Designing a minibinder against cyclic pyranopterin monophosphate synthase

The target is cyclic pyranopterin monophosphate synthase, an enzyme of molybdenum cofactor biosynthesis. The site spans a helical surface and nearby loop and strand residues.

Target sequence: MSNFTHINKDNNPKMVDVSDKKTTKRTATAKATLFLGKEILSHFTNDELITKKGPVFQTAIIAGIQGVKKTSELIPMCHPLLINGVDVDIKIADSETIEVFCKVTIEGKTGVEMEALTGVNITCLTIYDMCKSISQEIVIKEVRLLEKTGGKSDIKNG

Starting minibinder, 91 residues: GNYLTIESQKPSFDTVLNDVDSPFVKKLVRALLKIAKRLEKKAKTKKEKEAVAKQAFKLLVKLYQGEPEFLSKITPKVMKKEIEAAIKAAQ

Here is the predicted structure of the unmutated complex.
Amino acid sequence: MSNFTHINKDNNPKMVDVSDKKTTKRTATAKATLFLGKEILSHFTNDELITKKGPVFQTAIIAGIQGVKKTSELIPMCHPLLINGVDVDIKIADSETIEVFCKVTIEGKTGVEMEALTGVNITCLTIYDMCKSISQEIVIKEVRLLEKTGGKSDIKNG
Amino acid sequence: GNYLTIESQKPSFDTVLNDVDSPFVKKLVRALLKIAKRLEKKAKTKKEKEAVAKQAFKLLVKLYQGEPEFLSKITPKVMKKEIEAAIKAAQ
Repeated sequence: MSNFTHINKDNNPKMVDVSDKKTTKRTATAKATLFLGKEILSHFTNDELITKKGPVFQTAIIAGIQGVKKTSELIPMCHPLLINGVDVDIKIADSETIEVFCKVTIEGKTGVEMEALTGVNITCLTIYDMCKSISQEIVIKEVRLLEKTGGKSDIKNG
Repeated sequence: GNYLTIESQKPSFDTVLNDVDSPFVKKLVRALLKIAKRLEKKAKTKKEKEAVAKQAFKLLVKLYQGEPEFLSKITPKVMKKEIEAAIKAAQ
């Protein structure tokens, strides 16, 4: 049964009735492509970039997980969610480029695509910040949703 | 040197400790740091020391992710064994 607590032609915020949706396992995976250039990546050794401020990829992974958890503080139409899982991964794509992945898992009634997208963005921004003294040519080239599951119009017995 | 160490990971550990509210998770993160520092000191080669640091980071991430199944099984003893296995694999 739909339940609208208030409808007003001048009232932009509206309550959305999700009572008909089932709690399911939902996932989303986002990807970002980040150009670092050869100078930055020439310092890559043993799966990491190490600077005076610390390990770049490790710090960025932690920041990305934090970003996922704090998505509702940054994106106004996202509600606070109890996130069940966050996985941030960074891969070297070639001598100048890395790829960042974020997979988010929830048991819930809403999708987590915005959380996954936030995770890759914060990871990229952290890498940018930690490497910008080495090169002024860093570019976040692409951020996109790769996959989401469990949240389409499919209703599962769950 | 120019390799990953427990000391170089301090920013990541500090970030997690400042962000988590759970006393249980905070205790495990502090235990992980203590265990990893001790085992890194005992490791004989640079390759072994880097293996300690890498395994400690993997465990830190899992603690920070906070998945209930992982947290129900993890103990300081399990963390120590996993880091010791990483040292052996690096030999």

The target's helical surface presents Q58, T59, I61, I62, I65, Q66, K69 and K70. Its loops supply N46, E48, I50, G54, P55 and I83, and a strand adds N84, G85 and V86. All structures are modelled, and each change's effect on binding is computed rather than measured. Each step applies several swaps to the incumbent, the best design so far, so its outcome belongs to the group.

Q: What do D19Q, F57L and Q65M do to the starting design?

A: They are predicted to diminish binding greatly. The variant has no reliable modelled placement, so only the old contacts offer clues. Binder D19 forms a salt bridge with target K70, which neutral glutamine cannot keep. Leucine may cover target Q58, I61 and I62 less fully than phenylalanine, and methionine lacks the amide that can hydrogen-bond to the backbone of target V86.

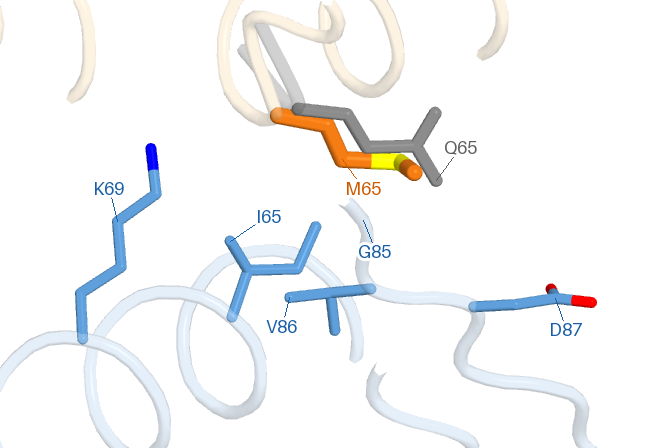
Q65M is shown with the old side chain gray, the new one orange, and target I65, K69, G85, V86 and D87 blue. Throughout, dashed lines are the polar contacts of just the one model drawn; the discussion ignores those that don't recur across predictions.

Q: How do Y3F, S8E and T15F fare?

A: The predicted effect is strongly negative. In binder helix 1, F15 extends threonine's contact with target I62 to A63 and Q66, while F3 and E8 hardly engage. Elsewhere, hydrogen bonds to target Q58 and N46 and a salt bridge to D47 disappear, possibly outweighing the added packing.

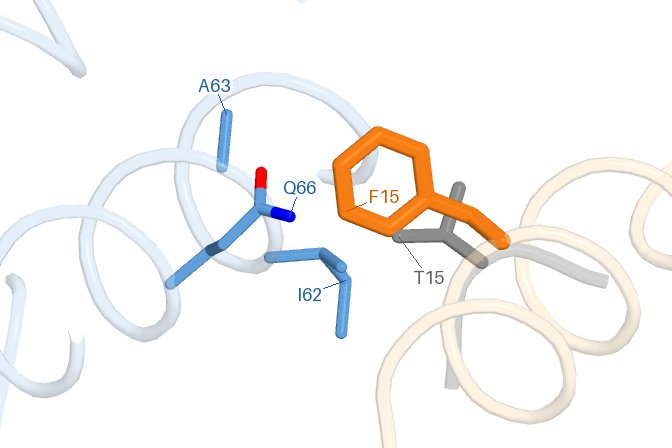
T15F is shown beside target I62, A63 and Q66.

Q: What about Y3L, L4V and E67T?

A: This variant underperforms badly in silico, and its position on the target is uncertain. In the incumbent's loops, L4 rests against target P55 and Q58, and E67 against target G85. The shorter replacements may not reach as well.

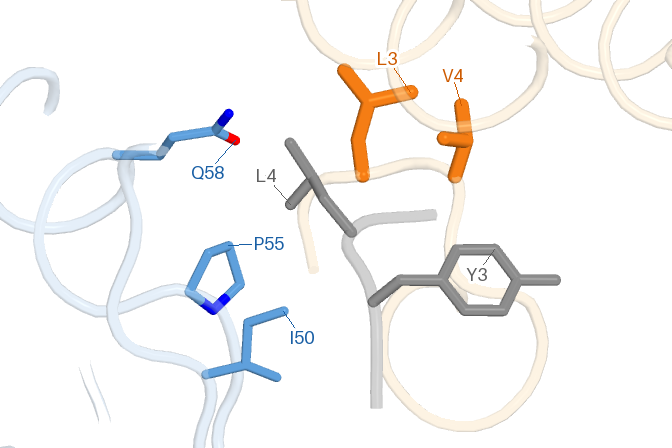
L4V and Y3L are overlaid on the earlier pose near target I50, P55 and Q58.

Q: What follows from V16W, F57Y and Q65Y?

A: Predicted binding falls sharply, with no dependable complex to inspect. All three swaps add bulk where the binder already meets the target, at I62, Q58 and V86 among others, so crowding is a plausible cause.

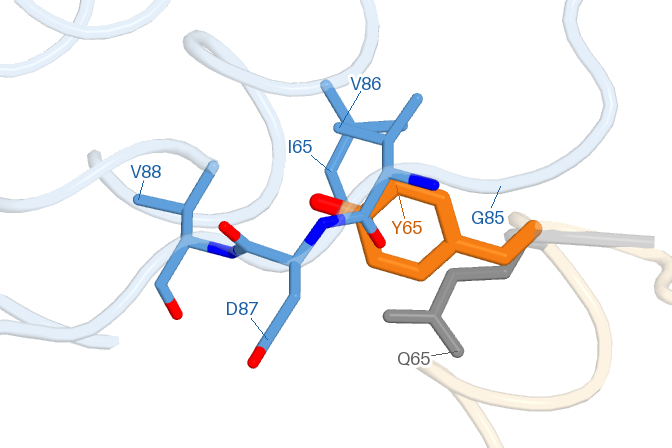
Q65Y is overlaid on the earlier pose near target I65, G85 and V86.

Q: How do L4P, Q65S and E67I compare?

A: They are predicted to boost binding, and all three enter the incumbent. Binder S65, at the end of helix 3, keeps glutamine's hydrogen bond to the backbone of target V86 and adds a backbone-to-backbone bond with G85. A small side chain may let the helix approach the strand more closely. Binder P4 adds contact with target E48 and binder L60 meets target I62, while the new I67 only grazes the strand.

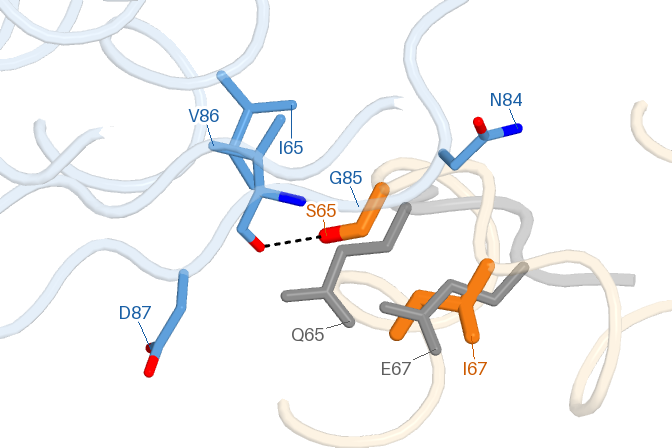
Q65S and E67I are shown with target I65, N84, G85 and V86.

Q: What happens with K10E, S65V and E82Q?

A: The predicted effect is strongly negative, and the binding arrangement is unresolved. Of the replaced binder residues, only S65 touches the target consistently. Branched valine has no hydroxyl and may suit the backbone of target V86 poorly, though the charge changes could also matter.

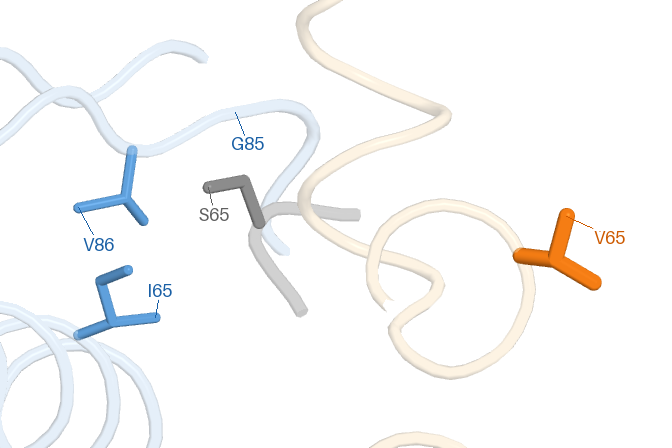
S65V is overlaid on the earlier pose beside target I65, G85 and V86.

Q: And Y3H, Y64F and G66N?

A: They greatly diminish predicted binding, leaving no trustworthy pose. Binder Y64 lies across target I62, I65, Q66 and K69, and phenylalanine keeps its ring but drops its hydroxyl. Replacing binder G66 may also restrict the loop beside the target strand.

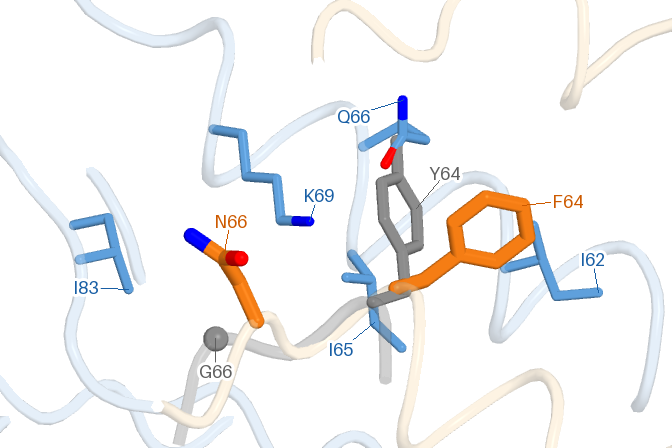
Y64F and G66N appear with target I62, I65, Q66, K69 and I83.

Q: What comes of V61D, Y64Q and P68S?

A: The design underperforms severely in silico and cannot be placed reliably. Aspartate would put a charge near target I61, I62 and I65, while glutamine removes an aromatic cover from that patch. Both probably suit this greasy surface poorly. The proline that meets target N84 also goes.

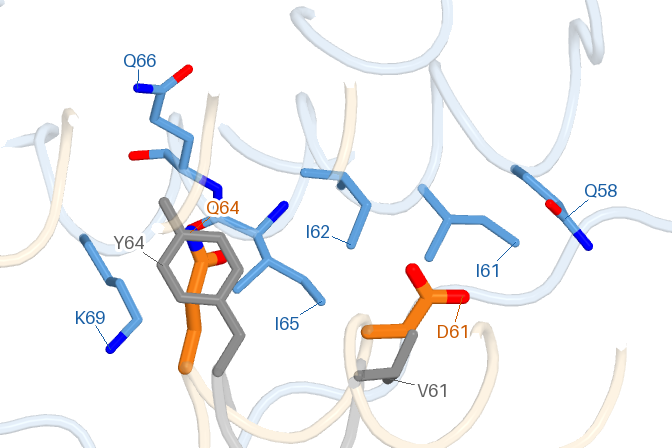
Y64Q and V61D are overlaid on the earlier pose near target I61, I62, I65 and K69.

Q: How does the incumbent respond to P4I, F57Y and P68V?

A: Its predicted binding drops steeply, and no clear pose emerges. Binder F57 sits against target Q58, I61 and I62, where an added hydroxyl may be hard to bury. Losing both prolines could also loosen the binder backbone near target P55 and N84.

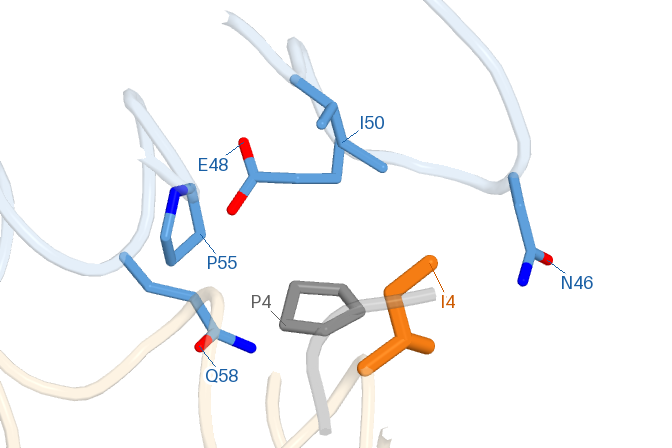
P4I is overlaid on the earlier pose near target E48, I50, P55 and Q58.

Q: What is the effect of D19P, L60F and Y64F?

A: It is predicted to be strongly negative, and the new contacts are uncertain. Proline removes the charge that pairs with target K70 and may distort binder helix 1. The larger ring at binder position 60 could crowd target I62.

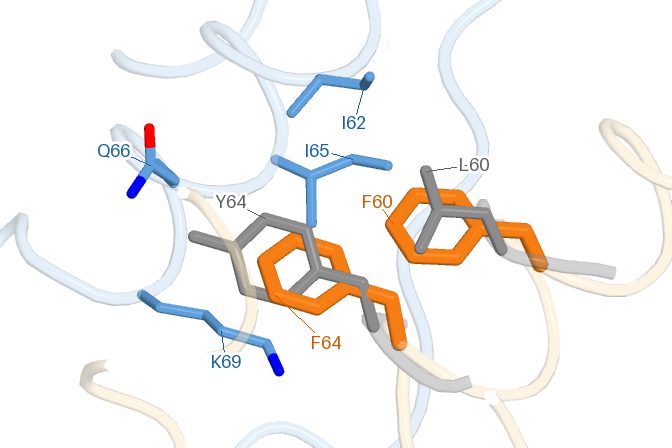
Y64F and L60F are drawn with target I62, I65, Q66 and K69.

Q: Where do V16A, E50Y and S65Y lead?

A: They lead to a large predicted loss of binding. Binder A16 no longer reaches target I62. Binder Y65 leans on target I65 and V86 but gives up serine's hydrogen bonds to the strand. A new bond from binder Y50 to the backbone of target N46 apparently cannot compensate.

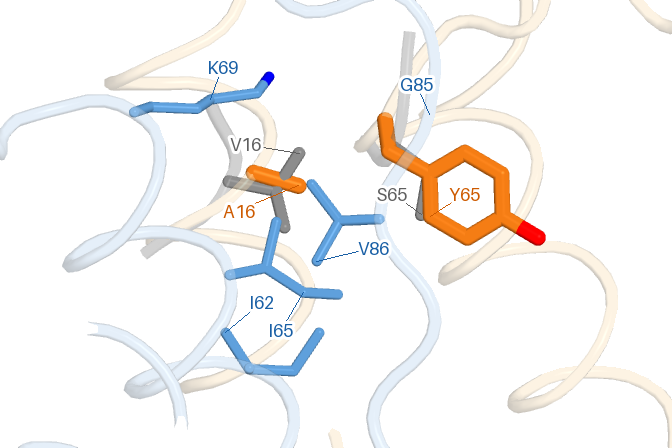
S65Y and V16A appear beside target I62, I65, G85 and V86.

Q: What do G1T, S8F and S12V change?

A: The predicted effect is neutral, so the incumbent stays. Binder F8 covers target I50, G54 and P55, where serine only brushed P55, and binder V12 touches target T59 as well as I62. These gains may be offset at target Q58, which loses its contact with binder P4 and its hydrogen bond to binder Q9.

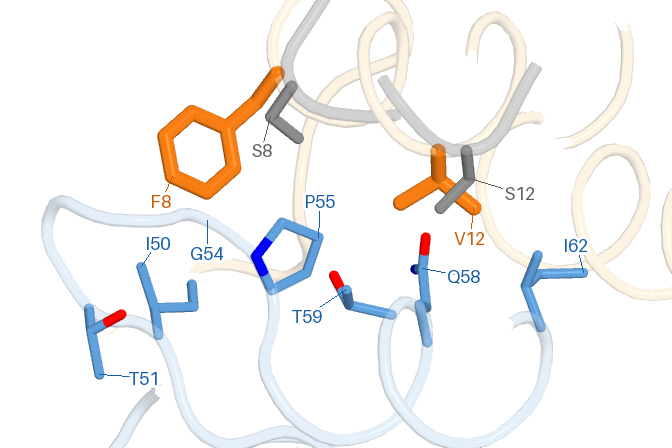
S12V and S8F are shown with target I50, G54, P55, T59 and I62.

Q: How about P4L, S8N and S12L?

A: This variant outperforms the incumbent in silico and replaces it. Binder L12 spans target Q58, T59 and I62, where serine met only I62, suggesting that the larger nonpolar side chain fills space between the helices. Restored binder L4 trades target E48 for I50, which binder N2 now also contacts, while N8 stays peripheral. The gain comes despite losing binder K54's salt bridge to target D47 and binder L60's contact with target I62.

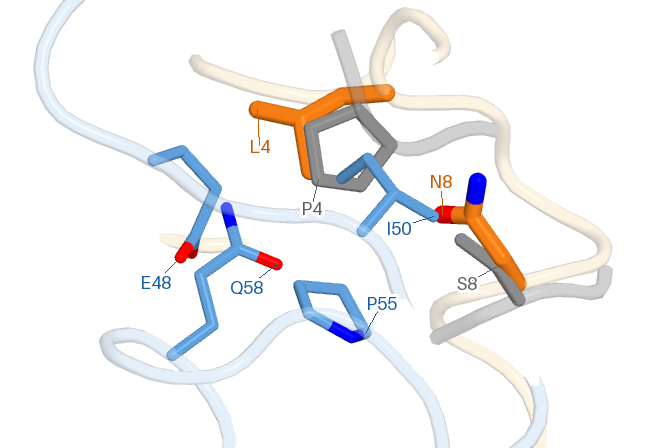
P4L and S8N are drawn near target E48, I50, P55 and Q58.

Q: What results from N2Y, V16Y and D19Y?

A: They are predicted to diminish binding markedly. Binder Y2 leaves target I50, and binder Y16 only skims target I62. Binder Y19 exchanges the salt bridge to target K70 for contact with Q66. The large rings seem to fit less well than the compact originals.

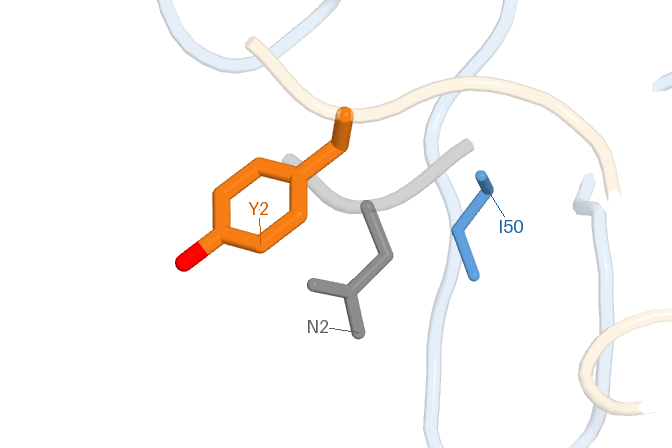
N2Y is shown with target I50.

Q: How does a step with N8Q, F57H and I67D turn out?

A: The predicted effect is heavily negative. Binder H57 hydrogen-bonds to the backbone of target Q58 but lets go of I61 and I62, and binder Q9 loses its hold on target Q58. Although binder D67 gains a backbone bond with target N84, the new polar links seem a poor trade for nonpolar packing.

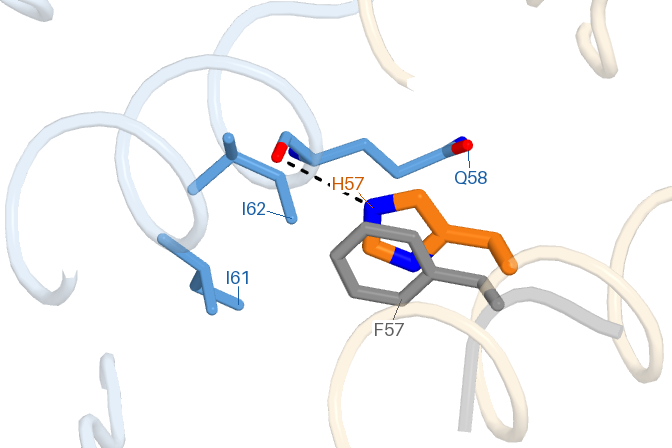
F57H appears beside target Q58, I61 and I62.

Q: What do L4K, S65V and P76E bring?

A: They diminish predicted binding. Charged binder K4 abandons the patch at target I50, P55 and Q58 that leucine covers. Binder V65 nestles against target I65, G85 and V86 but lacks the hydrogen bond to V86. Either loss could contribute, while binder position 76 stays off the interface.

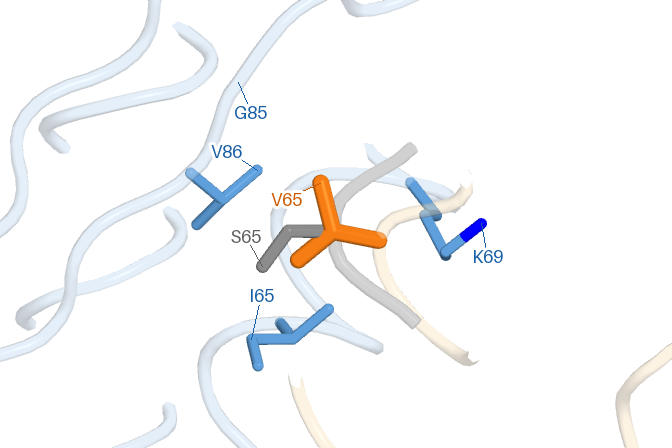
S65V is drawn with target I65, K69, G85 and V86.

Q: What happens with L4S, Q9N and V61A?

A: The variant underperforms by a wide margin in silico, and the binder shifts on the target. Binder S4 loses leucine's contacts, and binder N9 bonds to the backbone of target K53 instead of to Q58. Binder A61 meets target I62 in place of I65. The shorter side chains may be unable to hold the original alignment.

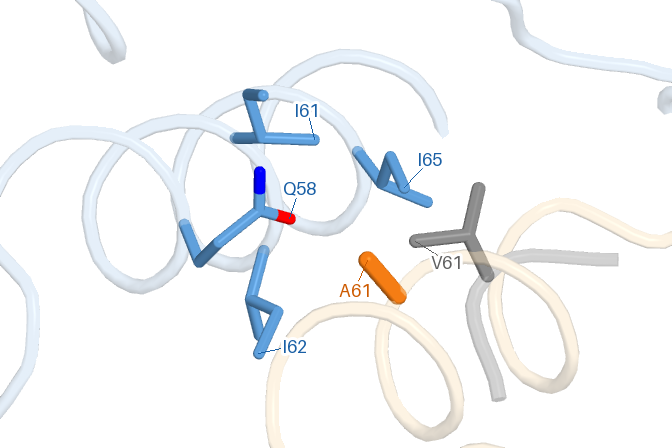
V61A is shown near target Q58, I61, I62 and I65.

The best design overall comes from the P4L, S8N and S12L step. It differs from the start by S8N, S12L, Q65S and E67I, and far outperforms it in silico.

Final sequence: GNYLTIENQKPLFDTVLNDVDSPFVKKLVRALLKIAKRLEKKAKTKKEKEAVAKQAFKLLVKLYSGIPEFLSKITPKVMKKEIEAAIKAAQ

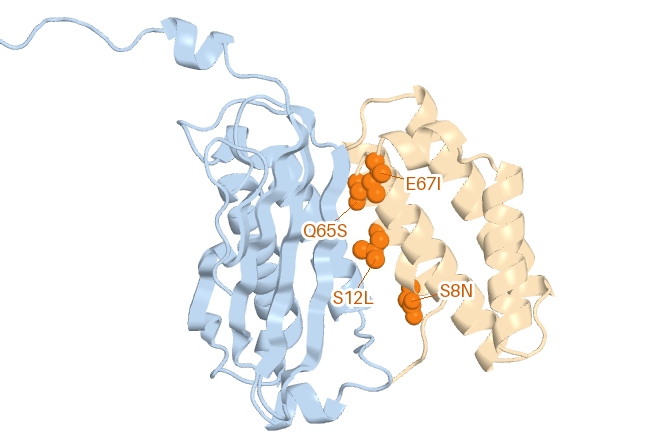
The final complex shows the target in pale blue and the binder in pale orange, with side chains that differ from the start as orange spheres.

The predictions favor a binder that covers target I61, I62 and I65 with largely nonpolar side chains: L12, T15 and V16 from helix 1, and F57, V61 and Y64 from helix 3. At binder position 4, leucine or proline suits the surface around target P55. Around this core, they favor binder Q9 hydrogen-bonding to target Q58, acidic binder D19 pairing with target K70, and a small polar serine at binder position 65 bonding to the backbone of target V86.

No swap is tested alone, so the cautions are inferences. The predictions disfavor polar replacements at binder positions 4, 57 and 61, large rings at 15, 16 and 19, replacing Y64, and nonpolar or aromatic side chains at 65. Extra contacts tend not to pay when they cost existing core packing or hydrogen bonds.